Designing a minibinder for a Terrabacteria macro domain protein

The target was a macro domain-containing protein from the Terrabacteria group.

Target sequence: MIIYTKNNLFKSPAKVLVNTVNTVGVMGKGIALEFKRLYPDMFHQYQRYCENGQLSIGKLWLYKSPTKWILNFPTKQDWRNKSKIEYLEAGLKKFVENYQRLGITSISFPELGAGNGGLDWNKEVRPLMERYLSKLPIRIYIHLYSKKNPKAEFMSIKETQTWLNSQPDL

Starting binder: QTLEEARADVAELGGLLDRMVALIKRYDDISPIEIRAAEKGFEDAKKIPDPRETLSKFWDVVGFIRNVVEDANRRRQ

Computed backbone of the complex, before any changes:
Amino acid sequence: MIIYTKNNLFKSPAKVLVNTVNTVGVMGKGIALEFKRLYPDMFHQYQRYCENGQLSIGKLWLYKSPTKWILNFPTKQDWRNKSKIEYLEAGLKKFVENYQRLGITSISFPELGAGNGGLDWNKEVRPLMERYLSKLPIRIYIHLYSKKNPKAEFMSIKETQTWLNSQPDL
Amino acid sequence: QTLEEARADVAELGGLLDRMVALIKRYDDISPIEIRAAEKGFEDAKKIPDPRETLSKFWDVVGFIRNVVEDANRRRQ
């Protein structure tokens, strides 16, 4: 059963939180950056997996902490690239095939591939996620990013220069 | 944005990106993977023939470097 919510993913009651990742080893934007900050040991292991070629589209990695489990879900190959619907489908198929064996009884998803990934939530991602997840006998939350939330952060060239000039001498 | 305006911005932002890439290399705790990702993003963007597309990719690299640096600065507090 799918429950849609506007609540913060990191405050979800679900045991498992989905982190959207690339396969080159950076968590630099969006929810992935927050996962890096909250779970530094996970981030270091993720980098090792990427360096060794052990994380790829269609492979999921479950990291277990004492409080939350994090399902690392590749949605891009490179942080510079857009996501593709087939990348999401490959990961969703793997999830459906393995969630029971992994002991997953509750899980929170973000809008896979829609924000920085560039896919259309309503036309592409939501129908796909519902097709794979709606029939599962577990509690599934989908956390909607409100279009009201962030105004786009502006950086002009002048603001970039000001920011750069304010950085510490090292 | 005109093509000429985009070329001017590419030149100016490219100069800032040179300095930003040099900045991340001075941090002891920014990973080699993150440094290489910034360098490759910048280098690949410079090869794009359309300056408007180059500029768009430059802004992606700026955002990436800013996030990495700000995260490292928080760790130093």

All structures and binding effects described here came from computation, not experiment.

The first candidate carried Leu13→Tyr/Phe64→Leu. Binder Leu13 had packed on target Ile157, and Phe64 on target Val26, Gly28 and Trp79. The pair was predicted to enhance affinity and became the parent, the design on which further replacements were made. Tyr13 lay against target Ser156 and Ile157 and hydrogen-bonded to the backbone of Met155 and Ile157, while Leu64 kept only Trp79. The added bonds may explain the gain, though neither replacement was tried alone.

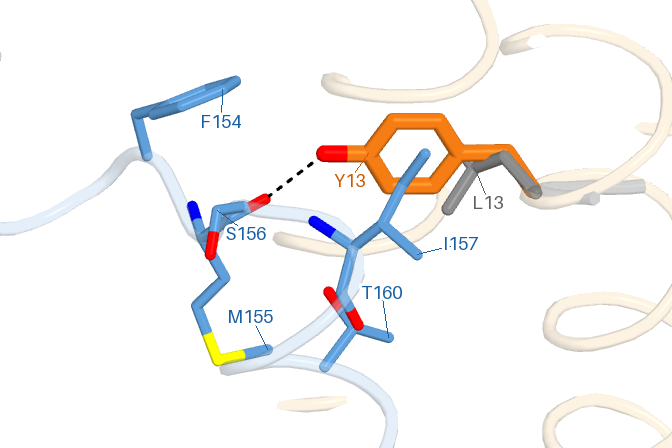
Leu13→Tyr beside target Met155, Ser156 and Ile157, with the old side chain gray, the new one orange and target residues blue. Each close-up shows one of several predicted models, with close polar atoms joined by dashes; the text counts only contacts that most of the models share.

Leu16→Val/Glu34→Lys altered a leucine resting on target Ile157, Thr160 and Gln161, and a glutamate salt-bridged to target Lys36. Given these, the binder would likely bind far worse. No reliable complex emerged. Valine has less reach, and lysine would probably repel its former partner.

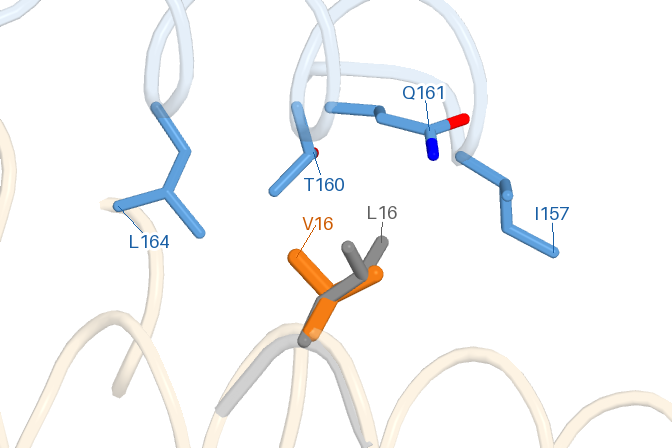
Leu16→Val near target Ile157, Thr160 and Gln161, laid onto the parent's pose.

In Leu23→Met/Tyr27→Leu, the old leucine had touched target Trp163 and Gln167, and the tyrosine target Leu170. This candidate likely ranked below the parent. Those contacts survived and Met23 added target Leu164, so the contacts offered no clear explanation.

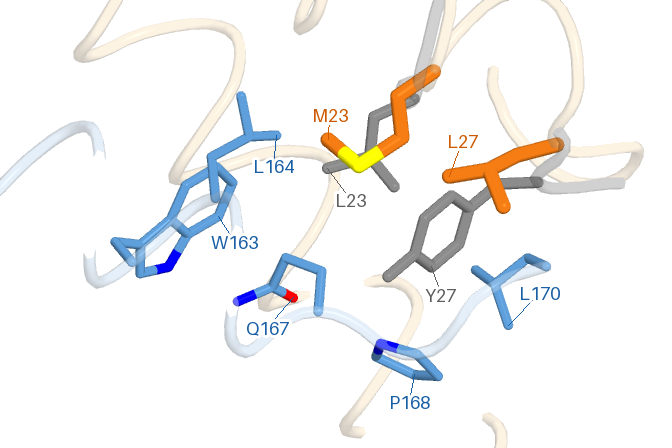
Leu23→Met/Tyr27→Leu with target Trp163, Leu164, Gln167 and Leu170.

Next came Asp9→Glu/Lys40→Leu/Glu70→Leu. Asp9 had touched target Ile157, Lys40 had sat near target Arg80, and Glu70 had hydrogen-bonded to target Trp163. The replacements rendered the binder more potent in the prediction, and all were carried forward. Glu9 stayed on Ile157, while Leu40 and Leu70 merely grazed target Arg80 and Arg37, respectively. Removing a positive charge beside Arg80 plausibly helped, and binder Val62 also gained contact with target Met155.

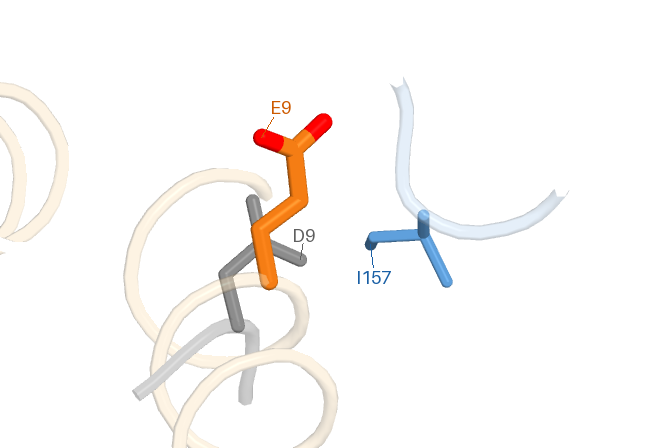
Asp9→Glu beside target Ile157.

Met20→Gln/Val69→Ala changed two residues that packed on target Trp163, with Met20 also touching Thr160 and Leu164. Predicted binding weakened sharply. Both new residues kept those neighbors, but binder Tyr13 lost its backbone bond to target Ile157. A polar amide and a smaller side chain probably covered this hydrophobic patch poorly.

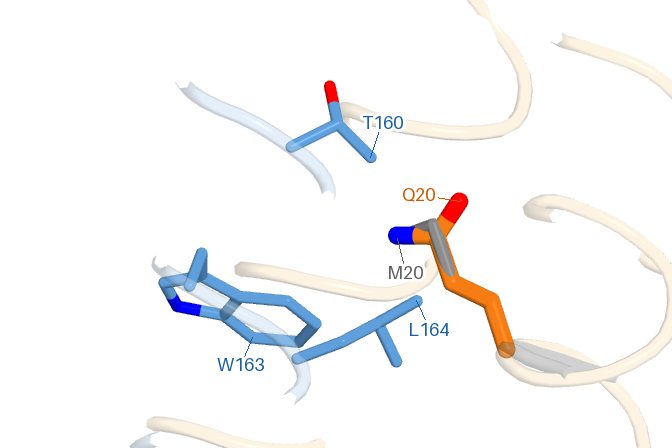
Met20→Gln with target Thr160, Trp163 and Leu164.

Met20→Gln/Val68→Leu paired the same methionine replacement with one at a valine that only brushed target Lys36. The candidate was predicted to underperform the parent badly. Leu68 remained peripheral, while Gln20 left target Thr160 and Trp163 and hydrogen-bonded to Gln161. Binder Glu9 and Glu12 lost target Ile157, suggesting that the first helix had shifted.

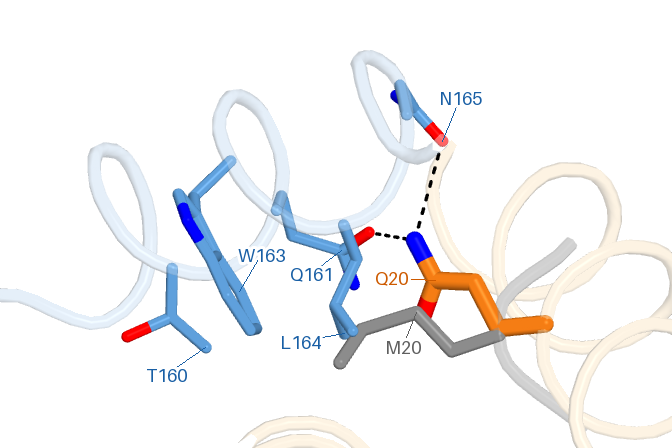
Met20→Gln among target Gln161, Trp163 and Leu164.

In Lys57→Tyr/Asp60→Glu/Leu70→Met, Asp60 had formed a salt bridge with target Lys29 and packed on Trp79, while Lys57 and Leu70 had hardly reached the target. The combination was computed to reduce affinity greatly. Glu60 kept the bridge but lost Trp79, Tyr57 stayed marginal, and Met70 reached target Trp163. These modest changes did not readily explain so large a drop.

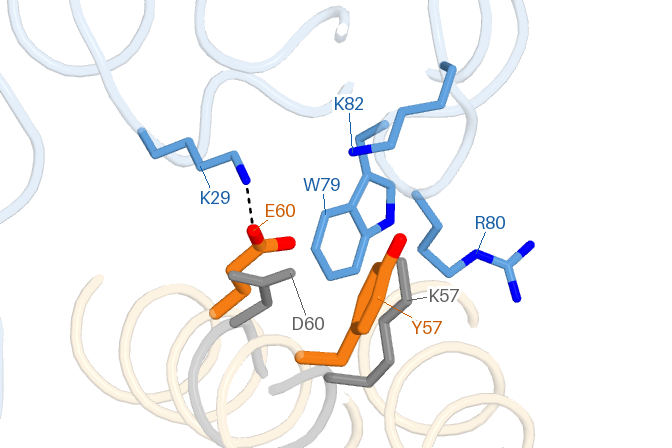
Asp60→Glu/Lys57→Tyr near target Lys29, Trp79, Arg80 and Lys82.

Met20→Gln/Ala72→Ser again replaced the methionine on target Trp163, along with an alanine lacking any steady target contact. This binder would likely bind much worse. Ser72 made no lasting contact either, and Gln20 left Trp163, hydrogen-bonding to target Gln161 and Asn165. With glutamine common to three large losses, position 20 appeared to need hydrophobic packing more than hydrogen bonds.

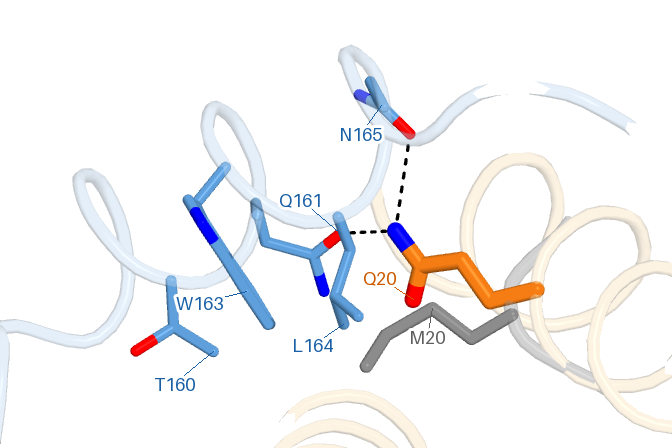
Met20→Gln with target Gln161, Trp163, Leu164 and Asn165.

Ala37→Met/Leu64→Ile/Val69→Asp altered two residues against target Trp79 and, at position 69, one against target Trp163. The candidate likely ranked far below the parent, and its placement was uncertain. Methionine may have crowded Trp79, and aspartate would put a charge against an aromatic face, where shedding water is costly.

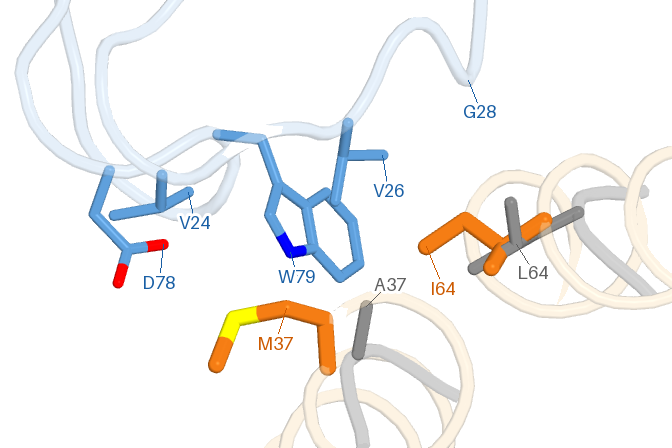
Ala37→Met/Leu64→Ile near target Val26, Gly28 and Trp79.

Arg66→Tyr/Val68→Leu replaced an arginine lying on target Met155 and Trp163 and the valine near target Lys36. The pair made the binder more potent in the model and gave the new parent. Tyr66 kept both partners, and Leu68 still only skimmed Lys36. An uncharged ring probably suited the methionine and tryptophan better, although Leu68 may have contributed. Its presence here also strengthened the earlier case against Gln20.

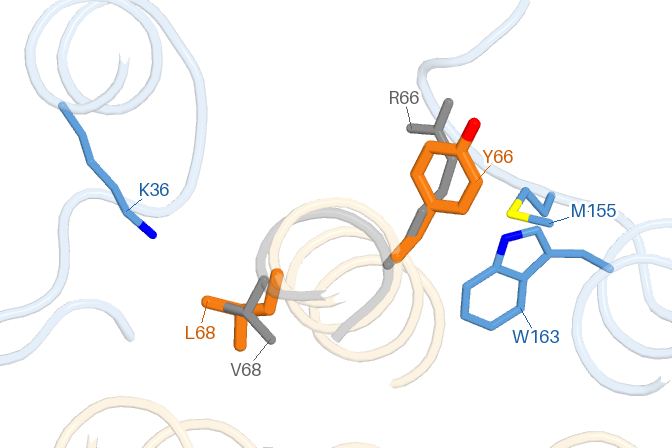
Arg66→Tyr/Val68→Leu with target Lys36, Met155 and Trp163.

Tyr13→His/Ala37→Val/Leu64→Phe changed the tyrosine bonded to the target backbone and two residues touching target Trp79. Modelled binding fell steeply. His13 still touched target Ile157 but made neither backbone bond. Val37 and Phe64 packed on target Val26 instead of Trp79, and binder Val62 and Tyr66 lost target Met155. Loosening both regions probably accounted for the decline.

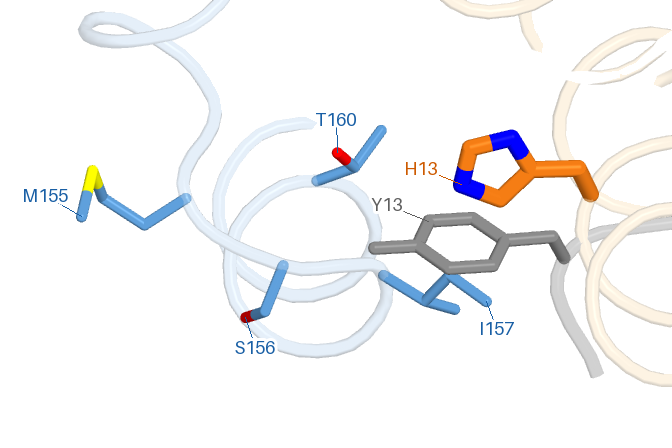
Tyr13→His beside target Met155, Ser156 and Ile157.

In Arg26→Tyr/Leu68→Tyr, the arginine had lightly touched target Pro168, Asp169 and Leu170, and the leucine target Lys36. The candidate was expected to underperform the parent by a wide margin. It had no dependable pose, and such faint original contacts left the cause unclear.

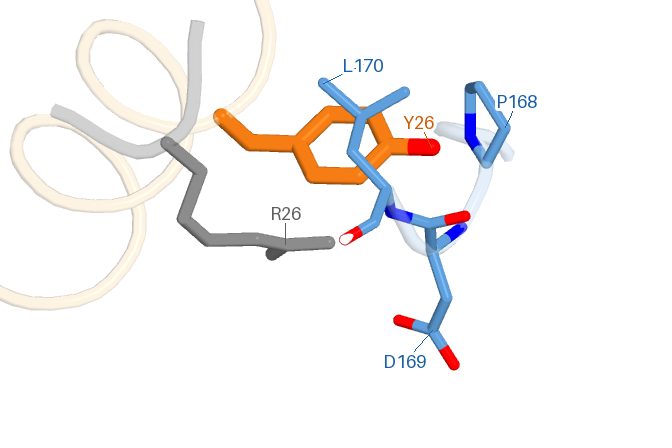
Arg26→Tyr near target Pro168, Asp169 and Leu170, laid onto the parent's pose.

Glu12→Trp/Asn67→Tyr replaced a glutamate on target Ile157 and an asparagine that packed on target Leu33 and hydrogen-bonded to Arg37. The predicted effect was a large reduction in affinity. Trp12 kept Ile157, and Tyr67 touched target Leu33 and Asn149 but lost the bond to Arg37. Extra bulk apparently could not substitute for that polar contact.

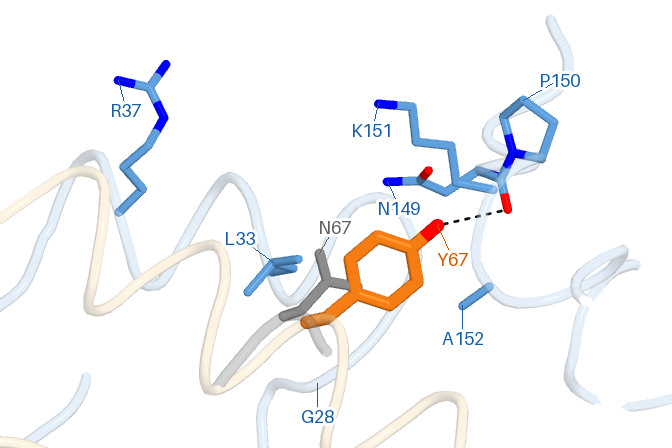
Asn67→Tyr among target Leu33, Arg37 and Asn149.

Glu12→Gln/Arg26→Glu/Glu34→Leu altered the glutamate on target Ile157, the arginine near target Asp169, and the glutamate that bridged to target Lys36 and touched Phe43. With these, the binder would likely bind far worse. No convincing complex formed in the model. Leucine cannot make the salt bridge, and Glu26 may have repelled Asp169.

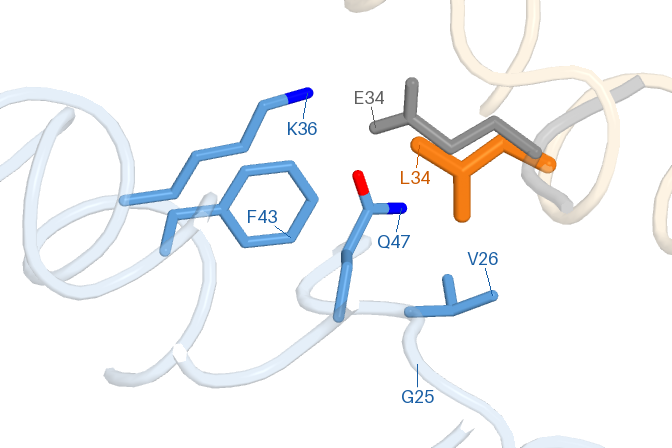
Glu34→Leu near target Lys36 and Phe43, laid onto the parent's pose.

In Tyr13→Asp/Tyr66→Val/Asp71→Ile, Tyr13 had bonded to the target backbone, Tyr66 had covered target Met155 and Trp163, and Asp71 had paired with target Arg37. This candidate likely ranked far beneath the parent and could not be placed with confidence. Removing two rings and a salt bridge together probably cost too much.

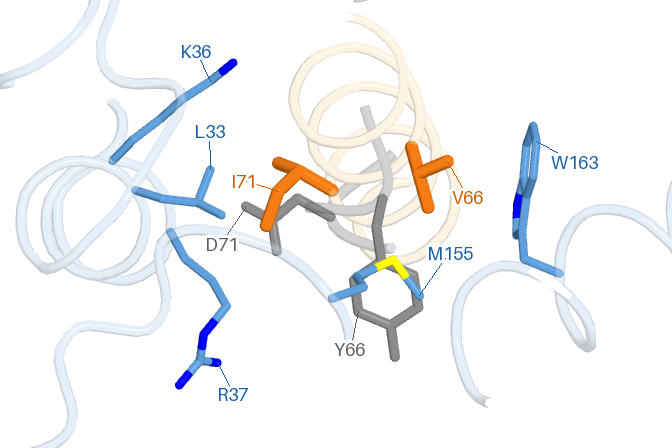
Tyr66→Val/Asp71→Ile with target Arg37, Met155 and Trp163.

Arg26→Leu/Tyr27→Ala/Tyr66→Trp changed the peripheral arginine, the tyrosine on target Leu170, and the tyrosine on target Met155 and Trp163. The binder was computed to be much less potent, with no trustworthy pose. Alanine may have been too short to reach Leu170, or tryptophan too large for its site.

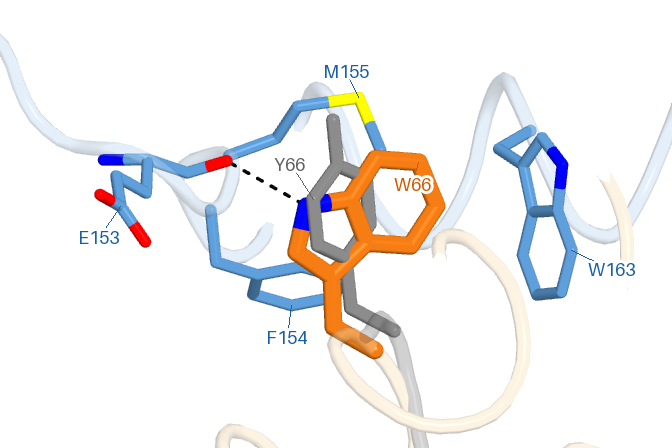
Tyr66→Trp near target Phe154, Met155 and Trp163.

The best design overall carried Asp9→Glu/Leu13→Tyr/Lys40→Leu/Phe64→Leu/Arg66→Tyr/Val68→Leu/Glu70→Leu. It was predicted to bind far better than the starting binder, with a confidently modelled interface.

Final binder: QTLEEARAEVAEYGGLLDRMVALIKRYDDISPIEIRAAELGFEDAKKIPDPRETLSKFWDVVGLIYNLVLDANRRRQ

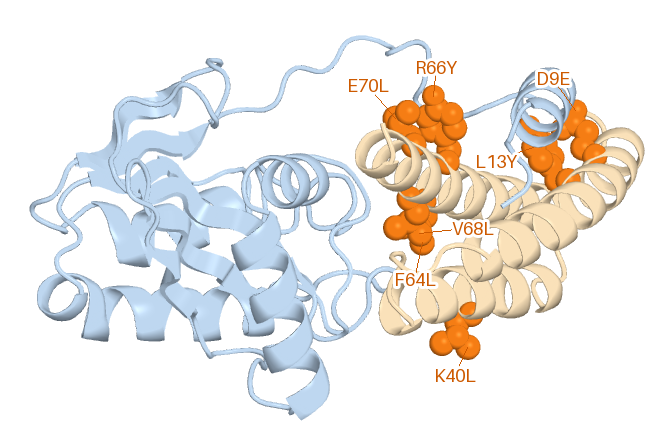
The whole final complex, with the target pale blue, the binder pale orange and side chains that differ from the start as orange spheres.

Because replacements always came in groups, preferences at single positions remained inferences. The predictions favored hydrophobic cover for the target stretch from Met155 to Leu164, supplied by binder Leu16, Met20, Leu23, Val62, Tyr66 and Val69, with Tyr13 hydrogen-bonding to the backbone and Tyr27 reaching target Leu170. Against target Trp79, they favored a small residue at binder position 37 and leucine at 64.

Around these patches, the favored design matched binder Glu34, Asp44, Asp60 and Asp71 to target Lys36, Arg80, Lys29 and Arg37, respectively, and kept a small polar residue at 67 and a neutral one at 40. The predictions argued against polar or charged residues at binder positions 20 and 69, shorter side chains at 13 and 16, added bulk at 37 and 67, and removal of the acidic partners of the target's lysines and arginines.